# Substitutions in a nanobody designed against an Armatimonadota BFN domain-containing protein

Target, a BFN domain-containing protein (possibly one domain of it) from unclassified Armatimonadota: MGELVEVQVEGVFAAENNGNISRFVLVTDGERRLPIMIGPYEASAISLALEGTHPDRPMTHDLLRNIVDKLGATLTRVVIDDLWNGTYYAKLYFRTDKEEMEIDSRPSDAIALSIRFGSTILVSDGILETGLEE

Starting nanobody: QVQLVESGGGLVQVGGSLRLSCVVSGSDHVLLQMGWYRQAPGKRREMVADILVFGEAYYAGSVKGRFTISRDNAKKTSYLQMNNVKPEDTGVYYCRLVAEGIYWGQGTQVTVSS

In silico complex, binder last:
């Protein structure tokens, strides 16, 4: 079992390469930083949650939170790891009265939800340190 | 296909200086973060320095004040200036790139001799 490191979101950023815009969320454990490339809609969702902005209509991630709440579950943590050749994936861990459920997710969606729920974000130590990548 | 080519490794005397370079080719994405990691025999690979696309740099405590990372975005190159080197700096230094994923170079040996 790989080690997991708790991280915090520092912010959402955009950079340009040959006229193309890349957006990323930056996560940190206080010492190391990892940018995670995300899409424009996910960047907006994360930015709004970080700012505490509530649009007139609920966005997708607000709707998802409301649905989870209405079903009597909570998001306890998210885990981000790499998948193939350094491609990122995430897992959402929801808890009900009787069980914990694991759901696959994009890291961008996982982060957007984690901020709304106030859940712990964990990153595989292998992504932050390479000696455990296998 | 993304390729990272390190250069500048070699033998350096204690207290001396060495400059490592890493050139990235084959990427269509923004080079979000470039970094240098090192591995001594029998130890885990550890972060030495990272630099974000906008120039903000971060260092391991053991090298802070002695090493400087920089990048030239036009040349898709990162540099690690190693000053006042110590025996514990000996190891294989790997270039790391974060773009749409994580990529590694093949490594370059740095040996600090007394």
């Amino acid at each position: 079992m790989g080690e997991l490191v708790e991280v915090q979101v520092e912010g959402v950023f955009a950079a340009e390469n040959n006229g193309n815009i890349s957006r990323f969320v930056l996560v940190t454990d206080g010492e190391r930083r990892l940018p995670i490339m995300i899409g424009p809609y996910e960047a907006s969702a994360i930015s709004l949650a970080l700012e505490g902005t509530h649009p007139d209509r609920p966005m997708t991630h607000d709707l998802l939170r409301n649905i989870v709440d209405k079903l009597g579950a909570t998001l306890t943590r998210v885990v981000i790891d790499d998948l193939w050749n350094g491609t990122y994936y995430a897992k959402l861990y929801f808890r009900t009265d009787k069980e914990e459920m694991e759901i696959d997710s994009r890291p961008s969606d996982a982060i957007a939800l984690s901020i709304r729920f106030g859940s712990t974000i964990l990153v595989s130590d292998g992504i932050l340190e390479t000696g455990l990548e296998e | 296909q993304v390729q990272l080519v390190e250069s500048g490794g070699g033998l350096v005397q204690v207290g001396g200086s060495l400059r490592l370079s890493c050139v990235v080719s084959g990427s269509d994405h923004v080079l979000l973060q470039m970094g240098w990691y090192r591995q001594a025999p029998g130890k885990r690979r550890e972060m030495v320095a990272d630099i974000l696309v906008f120039g903000e740099a971060y260092y391991a405590g053991s090298v802070k004040g002695r090493f400087t990372i920089s990048r030239d975005n036009a040349k898709k190159t990162s540099y690690l200036q190693m000053n006042n080197v110590k025996p514990e700096d000996t190891g294989v230094y790997y270039c790391r790139l974060v773009a749409e994923g994580i990529y590694w170079g093949q490594g370059t040996q740095v040996t600090v001799s007394s």

The site spanned a group of target strands and an adjoining helix. On the strands, the nanobody's CDR1 and CDR2 met mostly nonpolar residues, including F13, A15, F24, P35 and M37. CDR3 reached target Y88, and the framework lay against helical target residues D125 and T130. Numbering is sequential along each chain and follows no antibody scheme.

All structures and binding effects came from computer models, not from measurement. Each mutant was built from, and compared with, the best design so far, termed the incumbent.

## L32I

Binder L32, in CDR1, packed against target F24, P35 and M37. With isoleucine there, predicted affinity was much higher, and the mutant became the incumbent. I32 kept those partners and added target S22, while the binder D28 backbone gained a hydrogen bond to target N20. Branching nearer the backbone probably fitted this surface better.

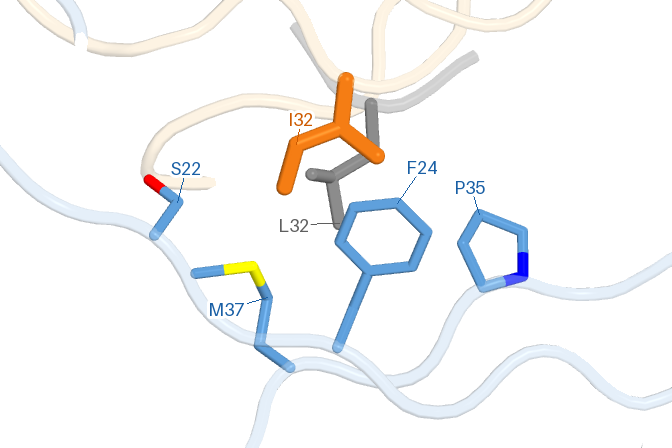
L32I beside target S22, F24, P35 and M37, with the old side chain gray, the new one orange and target residues blue. Here and below, any dashes link polar atoms that lie close in one sampled model; only those that persist from model to model count as bonds in the text.

## Q33M

The neighboring binder residue, Q33, rested on target P35. Methionine gave higher predicted affinity and was carried forward with I32. M33 touched the same proline, and binder contacts with target G131 were lost, so the contacts alone did not explain the gain. A nonpolar chain may suit the proline ring better than an amide does.

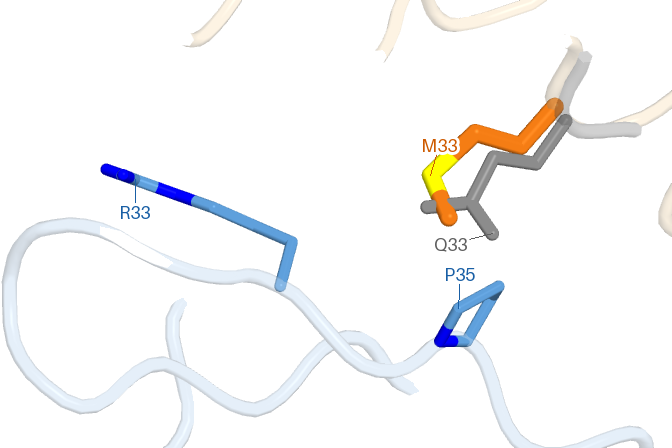
Q33M with target R33 and P35.

## D28N

In CDR1, binder D28 formed backbone hydrogen bonds to target N17 and N20. Replacing it with asparagine left predicted affinity essentially unchanged, and the incumbent stayed. N28 made the same bonds, suggesting that the charge mattered little.

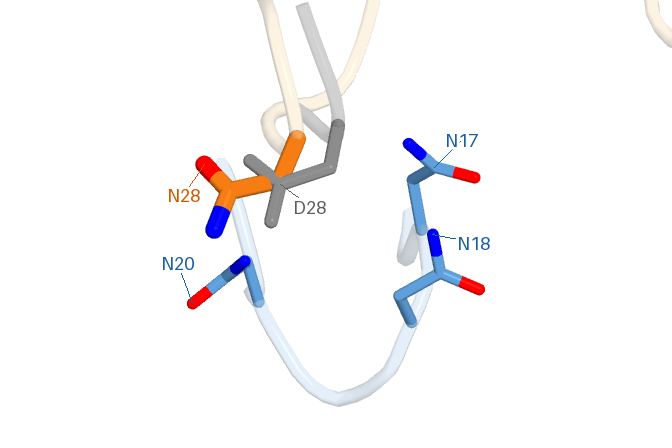
D28N near target N17, N18 and N20.

## F54A

Binder F54, in CDR2, lay against target F13 and A15. Predicted affinity was far lower with alanine, which was discarded. A54 had no steady target contact, and binder D28 lost its backbone hydrogen bonds. Removing the ring probably uncovered a hydrophobic patch and loosened the adjacent CDR1.

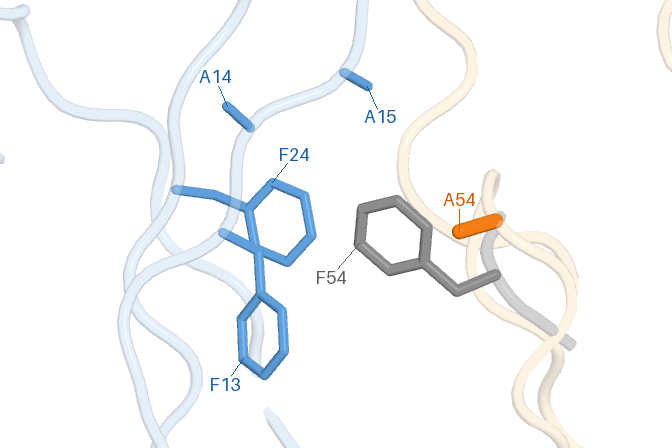
F54A facing target F13, A14, A15 and F24.

## F54M

Methionine next replaced the binder ring that covered target F13 and A15. This mutant had much lower predicted affinity than the incumbent. M54 reached target F13 and F24, but it left A15, as did binder V30. Hydrophobicity alone seemed insufficient, perhaps because a flexible chain lacks the ring's broad, flat face.

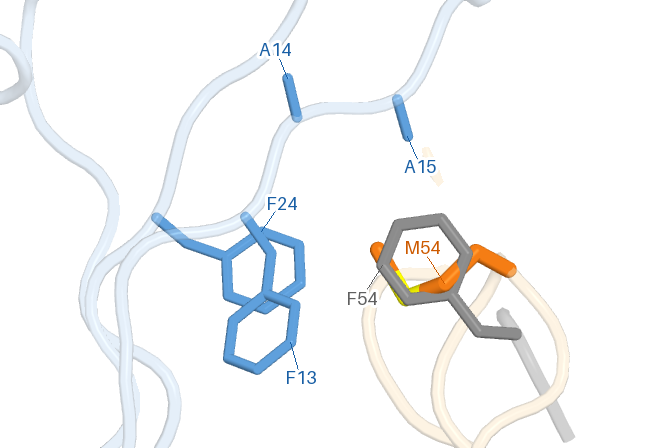
F54M alongside target F13, A14, A15 and F24.

## I32M

Binder I32, which touched target S22, F24, P35 and M37, was changed to methionine. Predicted affinity was far lower, so isoleucine remained. M32 missed target S22, and binder D28 no longer bonded to target N20. The unbranched chain probably lacked the bulk near the backbone that had seated CDR1.

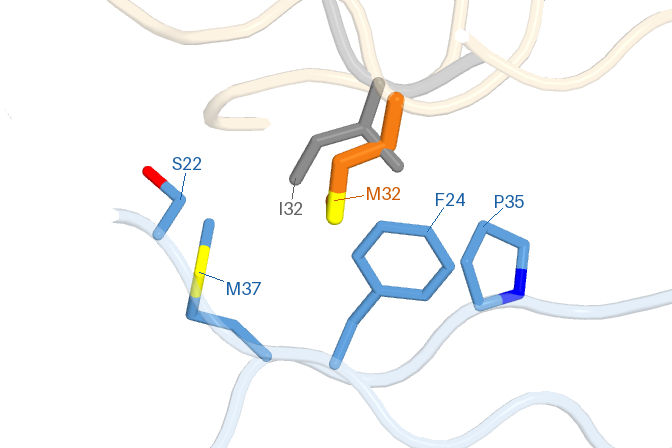
I32M with target S22, F24, P35 and M37.

## F54H

Histidine put a smaller, polar ring where binder F54 met target F13 and A15. The substitution was dropped, as predicted affinity was much lower. H54 donated a hydrogen bond to the backbone of target A14 but gave up both packing partners. The polar bond apparently could not repay the lost nonpolar burial.

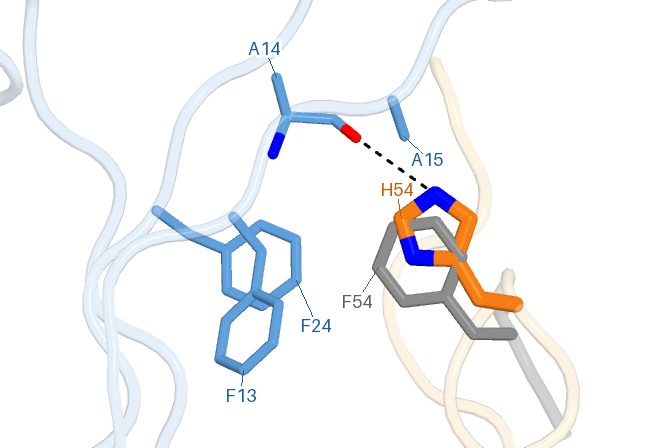
F54H near target F13, A14, A15 and F24.

## V30I

Binder V30, in CDR1, sat against target A15, E16, N17 and S22. Enlarging it to isoleucine gave lower predicted affinity, and the incumbent stood. I30 retained those partners, but the backbones of binder D28 and H29 lost their hydrogen bonds to the target. The extra carbon may have nudged the loop out of position.

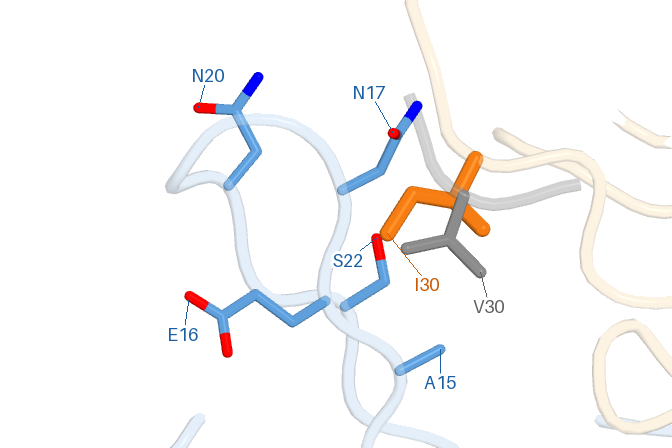
V30I among target A15, E16, N17, N20 and S22.

## V53L

In CDR2, binder V53 only grazed target A15. With leucine, predicted affinity was lower, and valine was kept. L53 reached target F24, while binder I32 parted from target S22 and binder F54 from target A15. The longer chain seemed to gain its contact at its neighbors' expense.

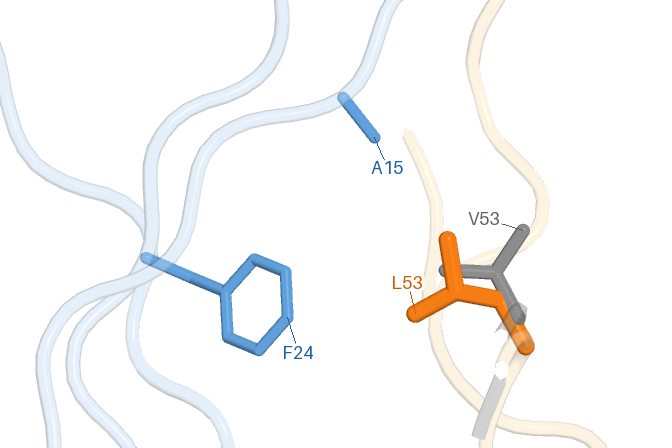
V53L beside target A15 and F24.

## D28E

Glutamate lengthened binder D28, whose backbone bonded to target N17 and N20. Predicted affinity was about the same, so the incumbent was retained. E28 kept only the bond to N20, suggesting that the one to N17 was dispensable.

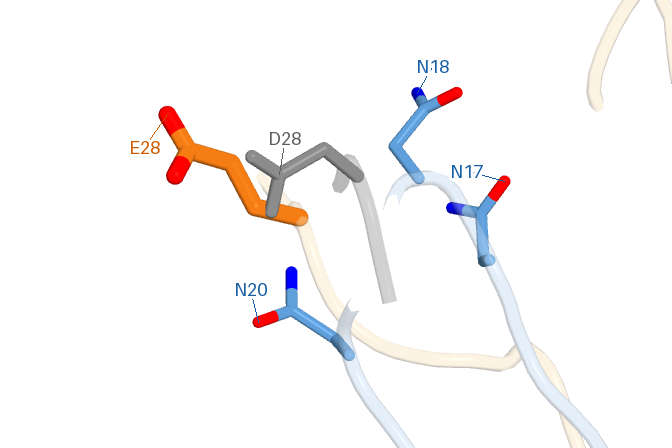
D28E with target N17, N18 and N20.

## I32L

Binder I32, in contact with target S22, F24, P35 and M37, was reverted to leucine, now alongside binder M33. The reversion had lower predicted affinity and was not kept. The pose shifted, L32 missed target S22, and binder D28 and H29 lost their backbone hydrogen bonds. As the two side chains are isomers, shape was the likely cause.

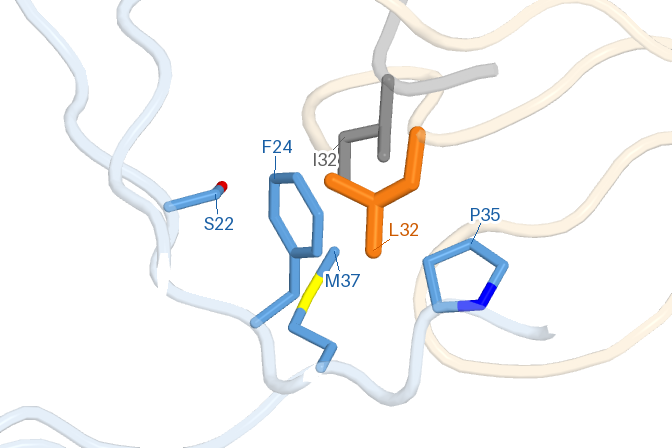
I32L against target S22, F24, P35 and M37.

## F54S

Serine was substituted for binder F54, the partner of target F13 and A15. Much lower predicted affinity left the incumbent in place. Like alanine, S54 made no lasting contact, and binder I32 slipped from target S22. A small polar group presumably could not cover this nonpolar patch.

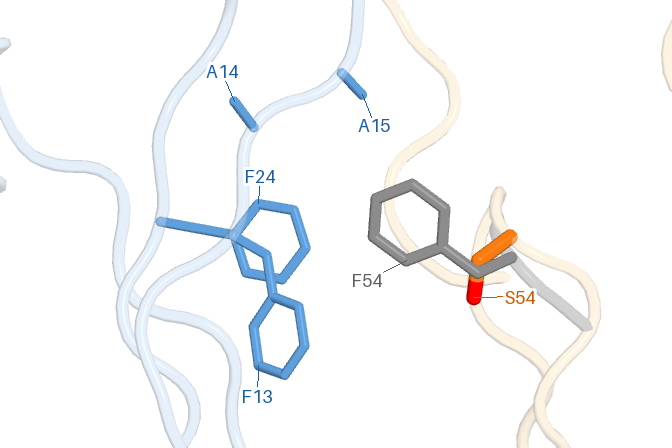
F54S facing target F13, A14, A15 and F24.

## V53P

Binder V53, marginally in contact with target A15, was changed to proline. Predicted affinity was far lower, and the mutant was set aside. P53 packed on A15, but CDR1 lost contacts with target E16, N20 and S22. Proline may have constrained CDR2 in a way that disturbed CDR1.

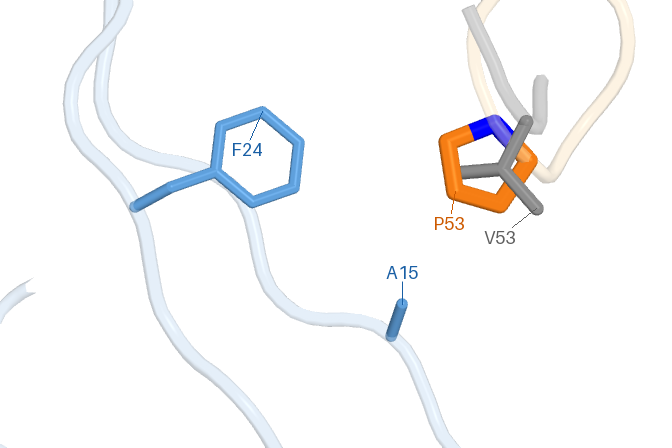
V53P next to target A15 and F24.

## D28P

Proline was also placed at binder D28, the backbone partner of target N17 and N20. The incumbent stayed, with no appreciable difference in predicted affinity. P28 preserved the bond to N20, consistent with a position that worked through its backbone and tolerated varied side chains.

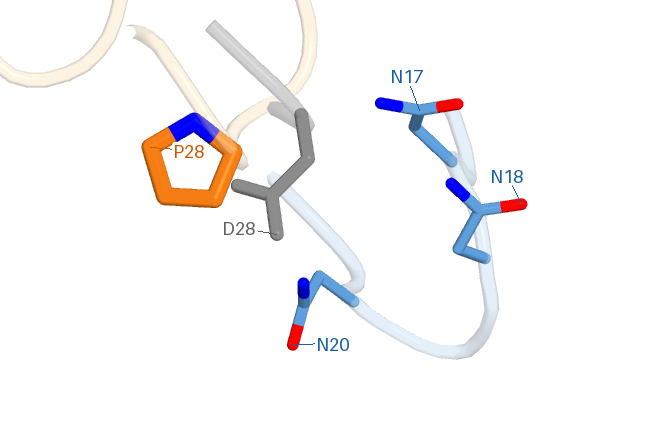
D28P near target N17, N18 and N20.

## A99R

Binder A99, in CDR3, brushed target M37. Arginine gave much lower predicted affinity and was not adopted. R99 packed on M37, but binder I32 lost target S22 and binder Y37 lost target T130. A long, charged chain probably crowded this nonpolar surface.

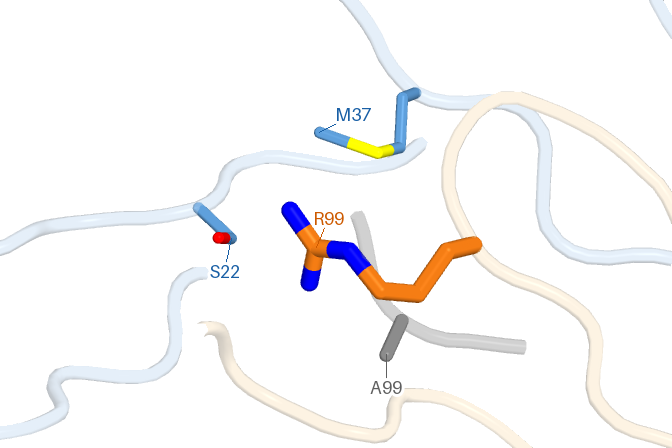
A99R with target S22 and M37.

## R96F

Also in CDR3, binder R96 lay just within reach of target Y88 and G131. For the phenylalanine mutant, predicted affinity was far lower, so arginine remained. F96 packed on target T130, and binder D50 and E56 formed salt bridges with target R33, but binder R44 and E46 left target E129. The rigid ring may have displaced the framework from the helix.

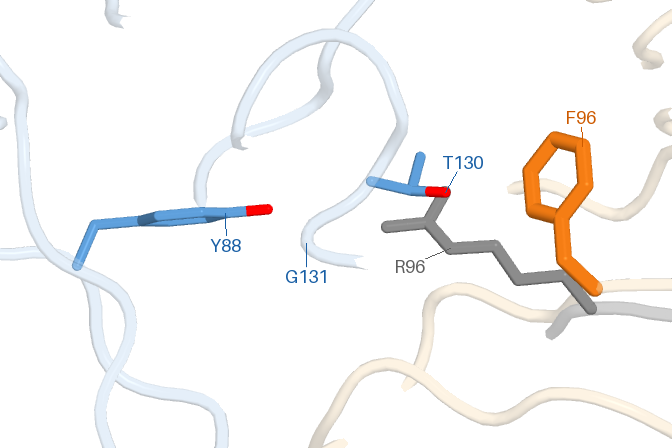
R96F beside target Y88, T130 and G131.

## V30P

Binder V30, lying against target A15, E16, N17 and S22, was replaced by proline. Predicted affinity was higher, and this mutant became the incumbent. P30 kept the same partners, although binder H29 lost its backbone hydrogen bond to target N17. The contacts offered no clear explanation, but proline may have stiffened the loop in a suitable shape without adding bulk.

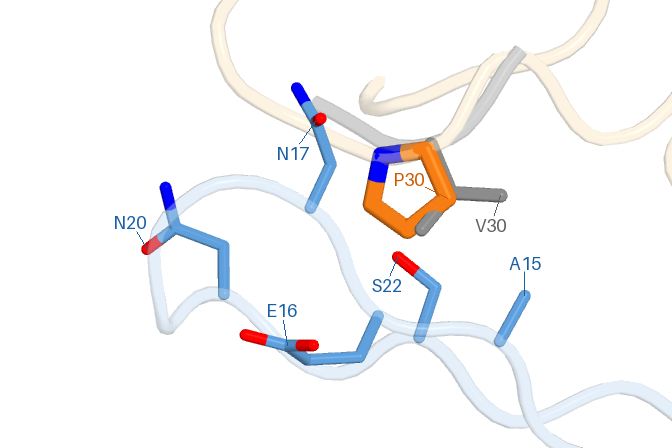
V30P among target A15, E16, N17, N20 and S22.

## I32Y

Tyrosine replaced binder I32 at its contact with target S22, F24, P35 and M37. Predicted affinity was much lower, and the incumbent was kept. The complex could not be modelled reliably, so no new contacts could be assigned. The ring may have been too large for the space.

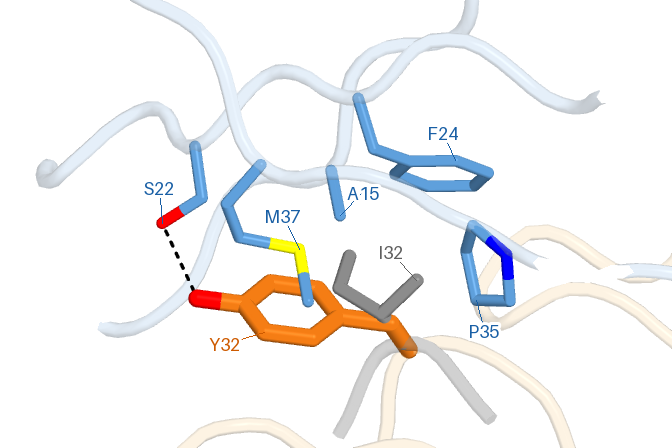
I32Y with target A15, S22, F24, P35 and M37.

## Final design

The best design combined V30P, L32I and Q33M. Its interface was modelled with confidence, and its predicted affinity was far higher than that of the starting nanobody.

Final nanobody: QVQLVESGGGLVQVGGSLRLSCVVSGSDHPLIMMGWYRQAPGKRREMVADILVFGEAYYAGSVKGRFTISRDNAKKTSYLQMNNVKPEDTGVYYCRLVAEGIYWGQGTQVTVSS

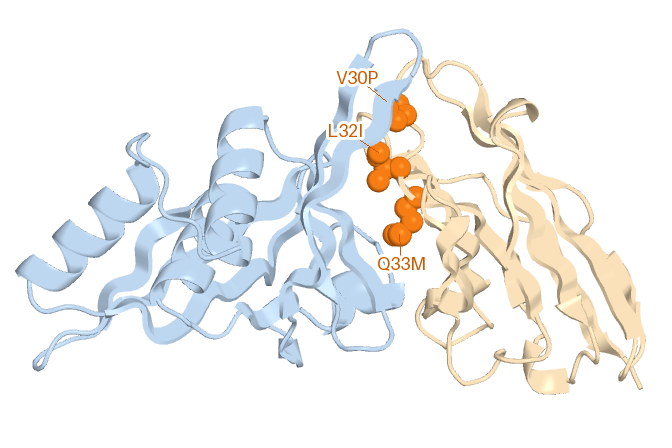
The final complex, with the target pale blue, the binder pale orange and side chains differing from the start as orange spheres.

## What the target wants from a binder

The predictions favored closely fitted nonpolar side chains over the target's strands, with binder positions 32 and 54 appearing to carry the interface. Position 32 did best with isoleucine, which spanned target S22, F24, P35 and M37, whereas leucine, methionine and tyrosine all fell short. Position 54 called for phenylalanine against target F13, and smaller, flexible or polar replacements were strongly disfavored. Compact proline was preferred at binder position 30, beside target A15 and S22, and methionine at position 33, over target P35. Binder position 28 accepted every side chain tried, each preserving the backbone hydrogen bond to target N20.

The predictions argued against isoleucine at binder position 30, leucine or proline at 53, phenylalanine at 96 and arginine at 99. Several of these substitutions made a new contact while disrupting others, so the fit of the whole interface seemed to matter more than any added contact.